# Reading an antibody interface on a helix-turn-helix protein

Our starting design is an antibody Fv that sits across a mostly helical face of its target, an HTH cro/C1-type domain-containing protein from Bacillota.

Target sequence: MQHFSEIVRATMARKRLKISDLARKTGYSQQYISDLLAGNRRWNETTIDKVCKALNLVVEIKSKEHNNTGAVG

Starting design: VH: EVQLVESGGGLVQPGGSLRLSCAASGFTIRYSFIHWVRQAPGKGLEWVASIVPVLDDTSYADSVKGRFTISADTSKNTAYLQMNSLRAEDTAVYYCARYKFYYFSYWGQGTLVTVSS VL: DIQMTQSPSSLSASVGDRVTITCRASQSVDDFLAWYQQKPGKAPKLLIYSYSKRASGVPSRFSGSRSGTDFTLTISSLQPEDFATYYCQQLGFLPLTFGQGTKVEIK

Predicted structure:
């Protein structure tokens, strides 16, 4: 989940969103958002879903491509 | 141990092209916010470009838009800066850096690009 | 675009002096303000992130503070290894921007 915070921060920076904007879009407090982004609080399924919806992000689970070693098999 | 190593700098004539590489180790660039920052001799730091490889998101400073392209090859764990239509004012040491949470936590050693007749 | 204005551009100081460097953002940057130290021929090194938090291994003589859009780096007792150039950077909004730098020199 460390990587999710980096992706959220990059998205906020590109969209020029303040912490207060993300708090308003998600219904979380500014402190709660700040704690998630700083790694002081763990992401969970609910917080990921709400933040992804607010930022138009989608989390996809994909199998790695087969590379001759049979990781899928 | 996290490392970023730039390469590909050199002397090039105005209007020329050069491709810089930023090889990463100790972490995967696929999910990272990777940047190029430059510093002209005796001058301050200037952000140039950024990429988030997993999002296929790129951003550029106005001074390089249309001339520079940032990209990544996640299978090689390497970011690139393709610099075209180079000008004398592009002369600088080019650093790559990783943004982690609220700050640039790692910087490469830099690679010098000199644009001169 | 958010401009970061550092003051002063340079200063001369003696070992043991208290040094204060100021960085003003033209707009709010939330908590996304970092301070870097750079010595000649080397890459910048992170000192302070989130405007007030010291990076790992950074001595306690370095501190950061905020008043609105004004940010301050303080070195409480200057040491010989602290003669360098210091930069602030906002990391809140693209395009990312640096202050112009403050050179701290031996008096």
């Amino acid at each position: 989940m460390q990587h999710f915070s980096e992706i959220v921060r990059a998205t906020m920076a590109r969209k020029r969103l303040k912490i207060s904007d993300l708090a308003r879009k998600t219904g979380y407090s500014q402190q709660y958002i700040s704690d998630l982004l700083a790694g002081n609080r763990r992401w969970n399924e609910t917080t990921i879903d709400k933040v992804c919806k607010a930022l138009n992000l989608v989390v996809e689970i994909k199998s790695k491509e087969h590379n001759n070693t049979g990781a899928v098999g | 141990e996290v490392q970023l190593v730039e390469s590909g700098g050199g002397l090039v004539q105005p209007g020329g092209s050069l491709r810089l590489s930023c090889a990463a180790s100790g972490f995967t660039i696929r999910y990272s916010f990777i940047h190029w920052v430059r510093q002209a001799p005796g001058k301050g730091l200037e952000w140039v470009a950024s990429i988030v490889p997993v999002l296929d998101d790129t951003s550029y400073a106005d001074s390089v838009k249309g001339r520079f392209t940032i990209s990544a090859d996640t299978s090689k764990n390497t970011a690139y800066l393709q610099m075209n239509s180079l000008r004398a004012e592009d002369t600088a040491v080019y650093y790559c850096a990783r943004y982690k949470f609220y700050y640039f936590s790692y910087w490469g050693q830099g690679t010098l690009v000199t644009v001169s007749s | 675009d958010i401009q970061m204005t550092q003051s002063p551009s340079s200063l001369s100081a003696s070992v043991g002096d208290r040094v204060t460097i100021t960085c003003r953002a033209s707009q709010s940057v939330d908590d996304f303000l970092a301070w870097y130290q750079q010595k000649p021929g080397k890459a910048p090194k992170l000192l302070i992130y989130s405007y007030s938090k010291r990076a790992s291994g950074v001595p306690s003589r370095f501190s950061g503070s905020r008043s609105g859009t004004d940010f301050t780096l303080t070195i409480s007792s200057l040491q010989p290894e602290d003669f360098a150039t210091y930069y602030c950077q906002q990391l809140g909004f693209l395009p990312l921007t640096f202050g112009q730098g403050t050179k701290v020199e031996i008096k």

Binder residues carry the label HC or LC, for heavy or light chain, and are numbered sequentially along each chain. Unlabelled residues belong to the target. Every structure and outcome you will meet is a computed prediction, with no affinity measurement behind it.

The heavy chain covers the target's first helix. HC Y31, HC V54 and HC L55 gather around I7, HC F33 rests on A10, and HC Y99 hydrogen-bonds to R9. Salt bridges join HC R98 to E6 and HC D57 to R14. Further over, HC Y102 lies against L37 and A38.

The light chain follows that helix into the next loop. CDR-L3 uses its backbone to hydrogen-bond with R9, A13 and R16, while LC D30 and LC F32 meet I19. This design begins as the current lead, and each mutant is built on, and compared with, the lead of the moment.

## 1. HC F33->G

With HC F33->G, the mutant is expected to be a much weaker binder. The phenylalanine in CDR-H1 covers A10, whereas glycine has no side chain to offer, and no reliable pose emerges. Plausibly the replacement leaves a hollow over the helix and loosens the loop. We keep the starting design.

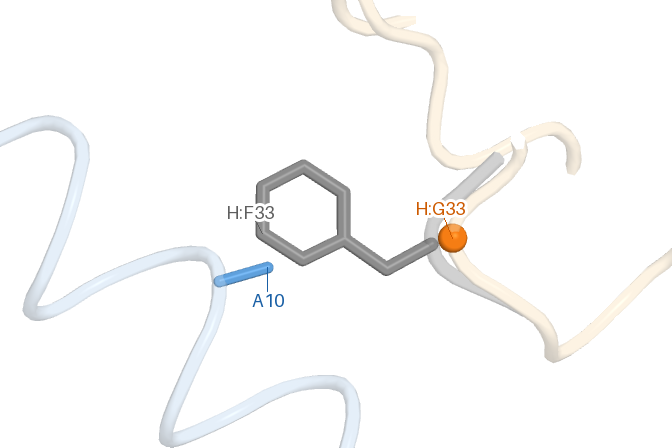
HC F33->G beside target A10, with the mutant laid onto the earlier pose; in the close-ups, old side chains are gray, new ones orange and target residues blue. In every panel, a dashed line is a polar contact in that particular model; the description keeps to bonds found in a majority of the models.

## 2. LC F93->I

LC F93->I ranks better. The ring in CDR-L3 lies along R16, L17 and K18, while isoleucine touches only R16. Elsewhere, though, HC F33 now reaches A13 and LC Q27 hydrogen-bonds to K18. A smaller side chain may let the surrounding loops settle more comfortably. This mutant becomes the current lead.

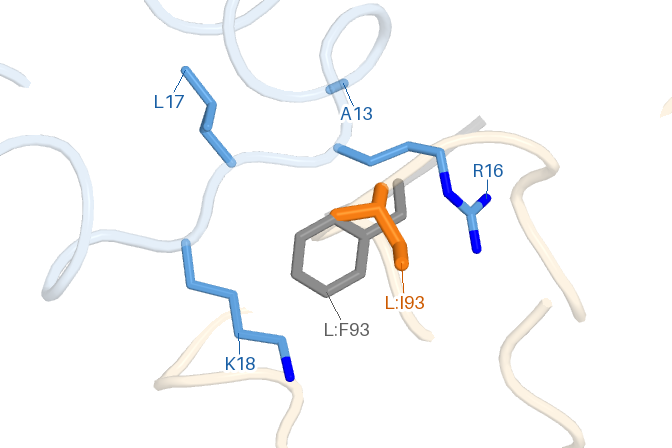
LC F93->I, with target A13, R16, L17 and K18.

## 3. HC S32->T and HC F33->D

Combining HC S32->T with HC F33->D leaves the ranking about level. At HC position 32, either residue only grazes E6. The aspartate keeps the ring's contact with A10, gives up A13 and forms a salt bridge with R14, which also gains a hydrogen bond from HC S50. Polar interactions seem to compensate for lost packing, at least in this pairing. The current lead stays.

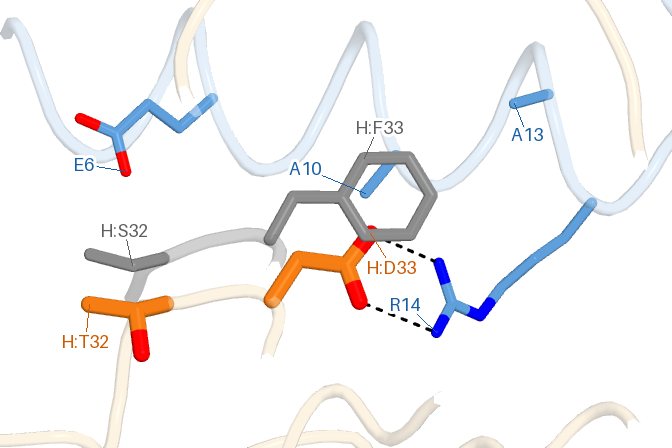
HC S32->T and HC F33->D, with target E6, A10, A13 and R14.

## 4. LC G92->F

The modelled interaction gets weaker with LC G92->F. The glycine's backbone hydrogen bond to R9 survives, and the new ring spreads over R16, L17 and K18. Around it, some contacts appear, but HC F33 leaves A13, HC D57 stops packing on R14, and LC D1 loses a salt bridge to R16. I read this as bulk in CDR-L3 nudging the rest of the interface out of place. We leave the replacement behind.

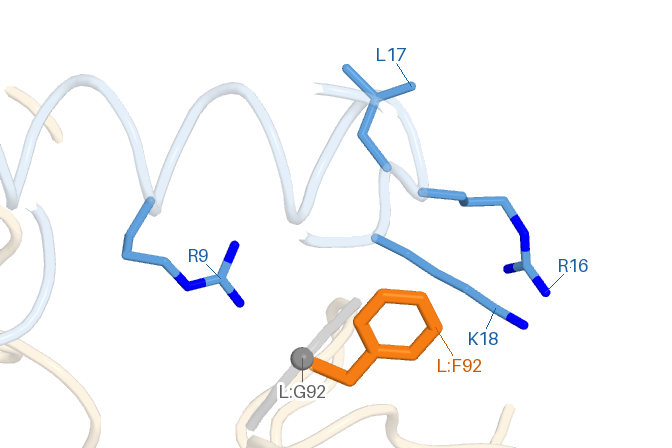
LC G92->F, with target R9, R16, L17 and K18.

## 5. LC L94->I

LC L94->I makes essentially no difference to the ranking. Both isomers pack against A13 and R14, and both make backbone hydrogen bonds with A13 and R16. Those bonds do not directly involve the side chain, which probably explains why moving its branch point is tolerated. The current lead keeps its leucine.

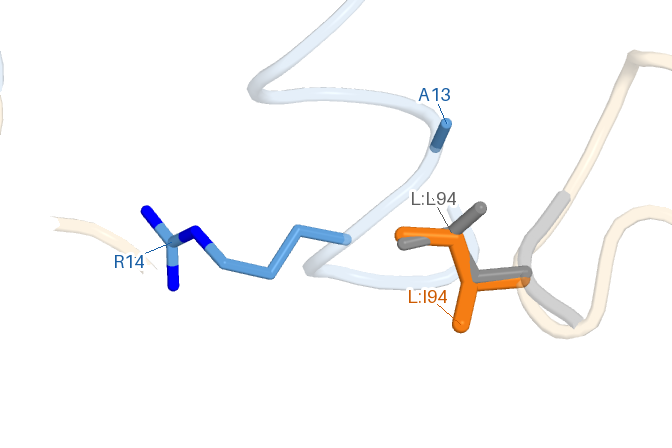
LC L94->I, with target A13 and R14.

## 6. HC S32->G and HC Y102->K

The mutant carrying HC S32->G and HC Y102->K ranks far worse. In the current lead, the serine merely brushes E6, but the tyrosine in CDR-H3 lies on A38 and hydrogen-bonds to the backbone of S34. The mutant cannot be placed with confidence. A flexible, charged lysine looks a poor substitute for that ring, though glycine could also unsettle CDR-H1. Neither replacement is kept.

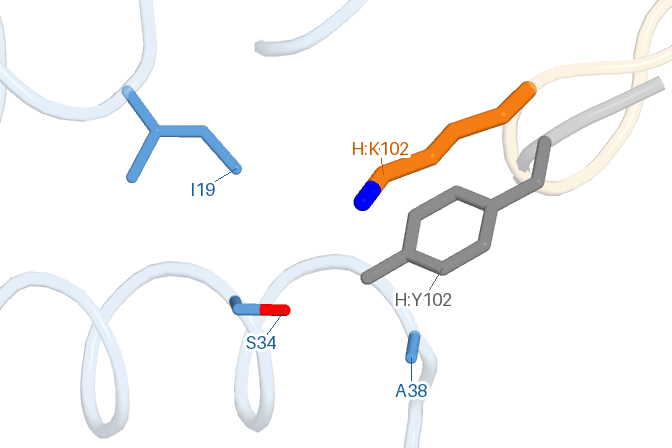
HC Y102->K laid onto the earlier pose, with target I19, S34 and A38.

## 7. LC D30->G and LC P95->W

LC D30->G together with LC P95->W gives what is expected to be a far weaker binder. The aspartate packs on I19 and hydrogen-bonds to its backbone, while the proline hardly meets R16. After the replacements there is no dependable pose to inspect. Losing a polar anchor could be responsible, and so could removing a proline that probably shapes CDR-L3. The current lead is unchanged.

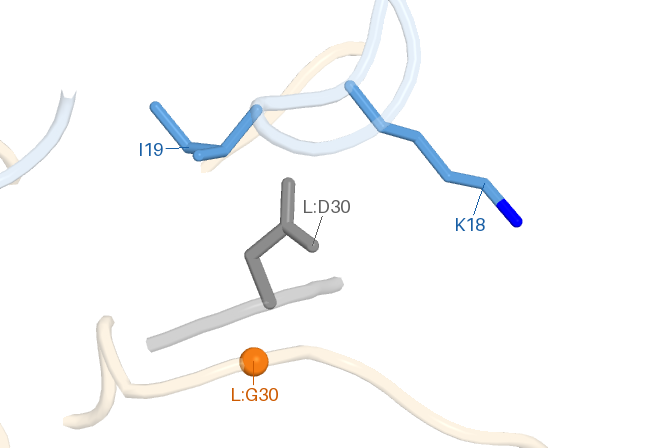
LC D30->G, with target K18 and I19.

## 8. HC F33->L and LC D30->W

With HC F33->L and LC D30->W, the modelled interaction gets much weaker. The original residues cover A10 and A13 on one side and hold I19 on the other, and the mutant's position is again uncertain. Tryptophan cannot accept a backbone hydrogen bond as aspartate does. Still, LC D30 has changed only in company, so we cannot pin the loss on it. Both replacements are dropped.

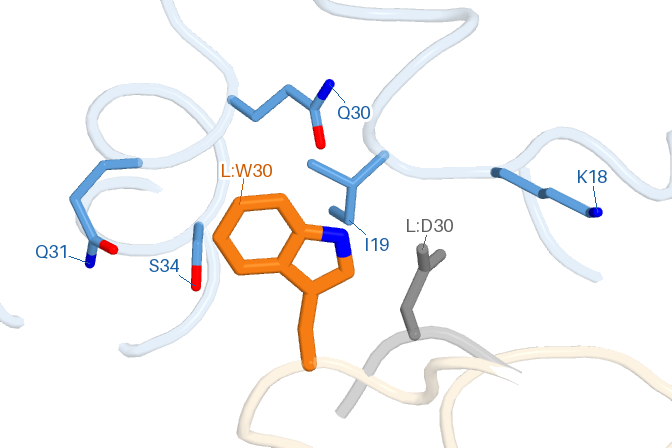
LC D30->W, with target K18, I19, Q30, Q31 and S34.

## 9. LC G92->L

LC G92->L ranks worse. The backbone still bonds to R9, and leucine adds packing against K18, so the contacts alone do not explain the decline. Since phenylalanine also costs us here, the turn may need glycine's small size or its backbone freedom. We stay with the current lead.

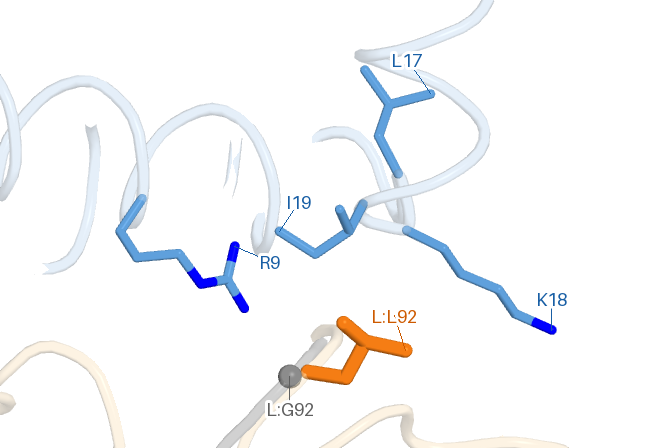
LC G92->L, with target R9, L17, K18 and I19.

## 10. HC F33->W

The HC F33->W mutant is expected to be a stronger binder. Tryptophan keeps phenylalanine's contacts with A10 and A13, extends to R9, and adds a hydrogen bond to E6 involving backbone. Alanines leave a shallow, open patch on a helix, and the broader ring probably fills it more completely. This is now the current lead.

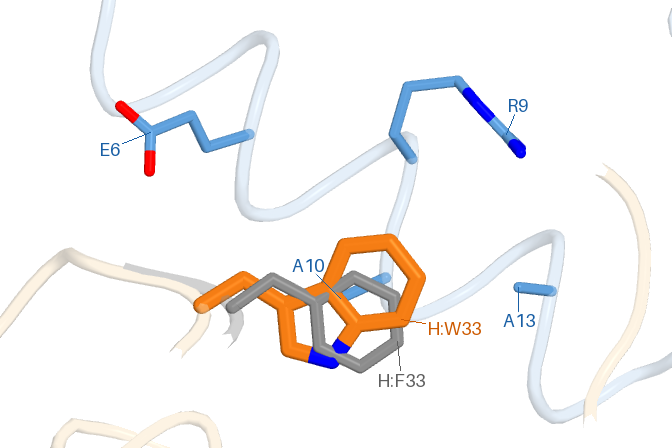
HC F33->W, with target E6, R9, A10 and A13.

## 11. HC L55->F and HC R98->T

Pair HC L55->F with HC R98->T, and the mutant ranks much worse. Leucine in CDR-H2 touches I7 and L57, but phenylalanine retains only I7. Threonine in CDR-H3 finds no stable partner, so arginine's salt bridge to E6 disappears. New light-chain contacts with M12, S34 and L37 evidently fall short of compensating. The missing charge pair is a natural suspect, although the two effects cannot be separated. We keep neither.

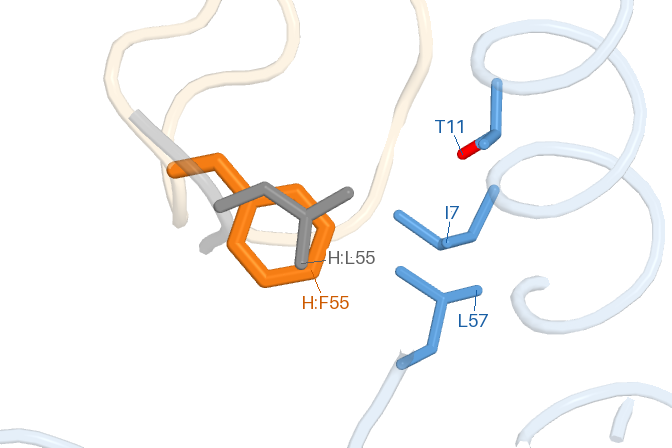
HC L55->F, with target I7, T11 and L57.

## 12. HC Y31->F and HC Y102->E

HC Y31->F plus HC Y102->E makes the modelled interaction far weaker. The phenylalanine broadens its contact from H3 to include E6 and I7. The glutamate, however, holds on to nothing, where tyrosine packs on L37 and A38 and bonds to the S34 backbone. HC F101 also comes away from A38. A charge probably suits this nonpolar patch poorly, as the lysine mutant suggests too, though neither was tested alone. The current lead stands.

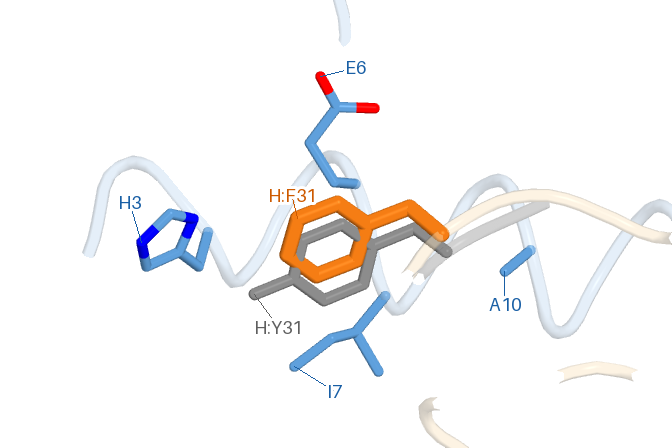
HC Y31->F, with the old binder laid onto the new pose and target H3, E6, I7 and A10 drawn.

## 13. HC Y99->F and HC F101->L

HC Y99->F with HC F101->L ranks better. Without its hydroxyl, HC position 99 lets go of R9 and only skims E6. Meanwhile, HC position 101 shifts from Q2 and A38 to S5, R9 and L37, and HC W33 gains packing on E6. Leucine may nestle between the helices more easily than the ring does, but we cannot credit either replacement alone. Both go into the current lead.

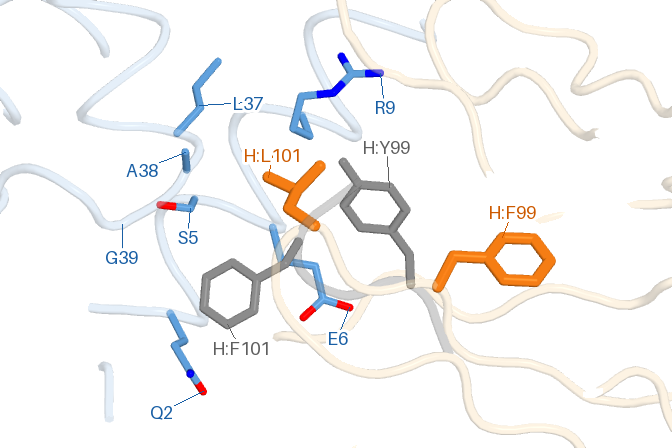
HC Y99->F and HC F101->L, with target Q2, S5, E6, R9, L37, A38 and G39.

## 14. LC G92->F

On this updated background, LC G92->F is expected to be a much weaker binder. The ring again covers R16, L17 and K18, but now the backbone bond to R9 is lost. So are the backbone bond between LC L94 and A13, and LC D30's packing on I19, while heavy-chain contacts reshuffle. The added bulk appears to pry the light chain from its footholds. Glycine stays.

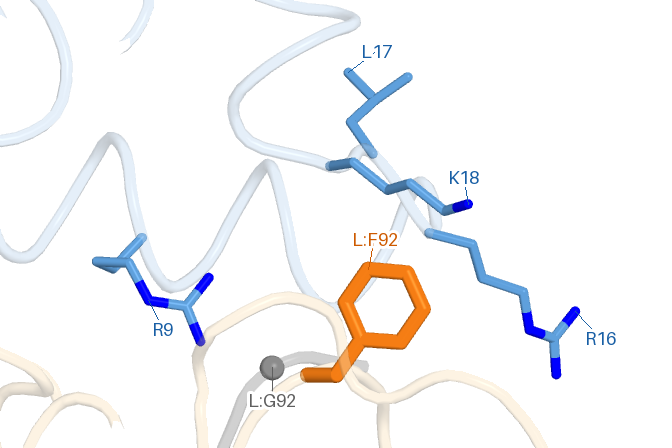
LC G92->F, with target R9, R16, L17 and K18.

## 15. LC F32->W

After LC F32->W, the modelled interaction is about as strong as before. The larger ring in CDR-L1 preserves packing on R9 and I19 and also reaches L37. There seems to be room for it, but the extra contact brings no clear benefit, and we retain phenylalanine.

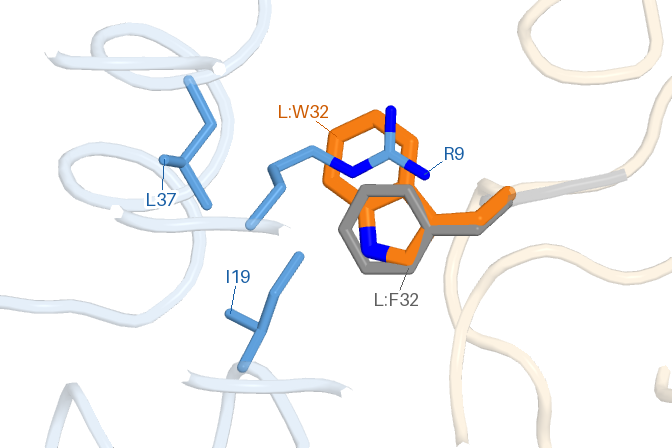
LC F32->W, with target R9, I19 and L37.

## What this target wants

The best design comes from mutant 13 and carries LC F93->I, HC F33->W, HC Y99->F and HC F101->L. It ranks far better than the start, with a moderately confident predicted interface.

Final design: VH: EVQLVESGGGLVQPGGSLRLSCAASGFTIRYSWIHWVRQAPGKGLEWVASIVPVLDDTSYADSVKGRFTISADTSKNTAYLQMNSLRAEDTAVYYCARFKLYYFSYWGQGTLVTVSS VL: DIQMTQSPSSLSASVGDRVTITCRASQSVDDFLAWYQQKPGKAPKLLIYSYSKRASGVPSRFSGSRSGTDFTLTISSLQPEDFATYYCQQLGILPLTFGQGTKVEIK

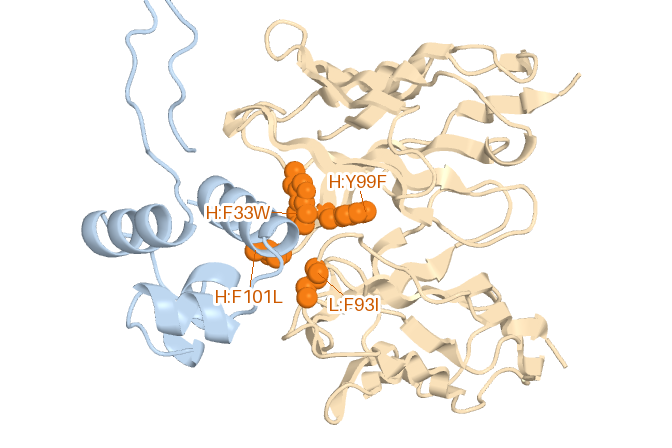
The final complex, with the target pale blue, the binder pale orange and side chains that differ from the start shown as orange spheres.

The predictions favor well-fitted coverage of the first helix. HC position 33 does best with tryptophan over A10 and A13, although aspartate holds level alongside HC T32. HC Y31 and HC L55 cover I7, and the salt bridges from HC R98 to E6 and HC D57 to R14 look worth preserving. In CDR-H3, the favored combination is HC F99, HC L101 and HC Y102, the last lying on L37 and A38.

On the light chain, the predictions favor keeping CDR-L3's backbone bonds to R9, A13 and R16. That means LC G92, the compact LC I93, and leucine or isoleucine at LC position 94. Beside I19, keep LC D30 and an aromatic at LC position 32.

Avoid glycine at HC position 33 and bulk at LC position 92. On the less direct evidence of paired replacements, also be wary of a charge at HC position 102 and of removing HC R98 or LC D30.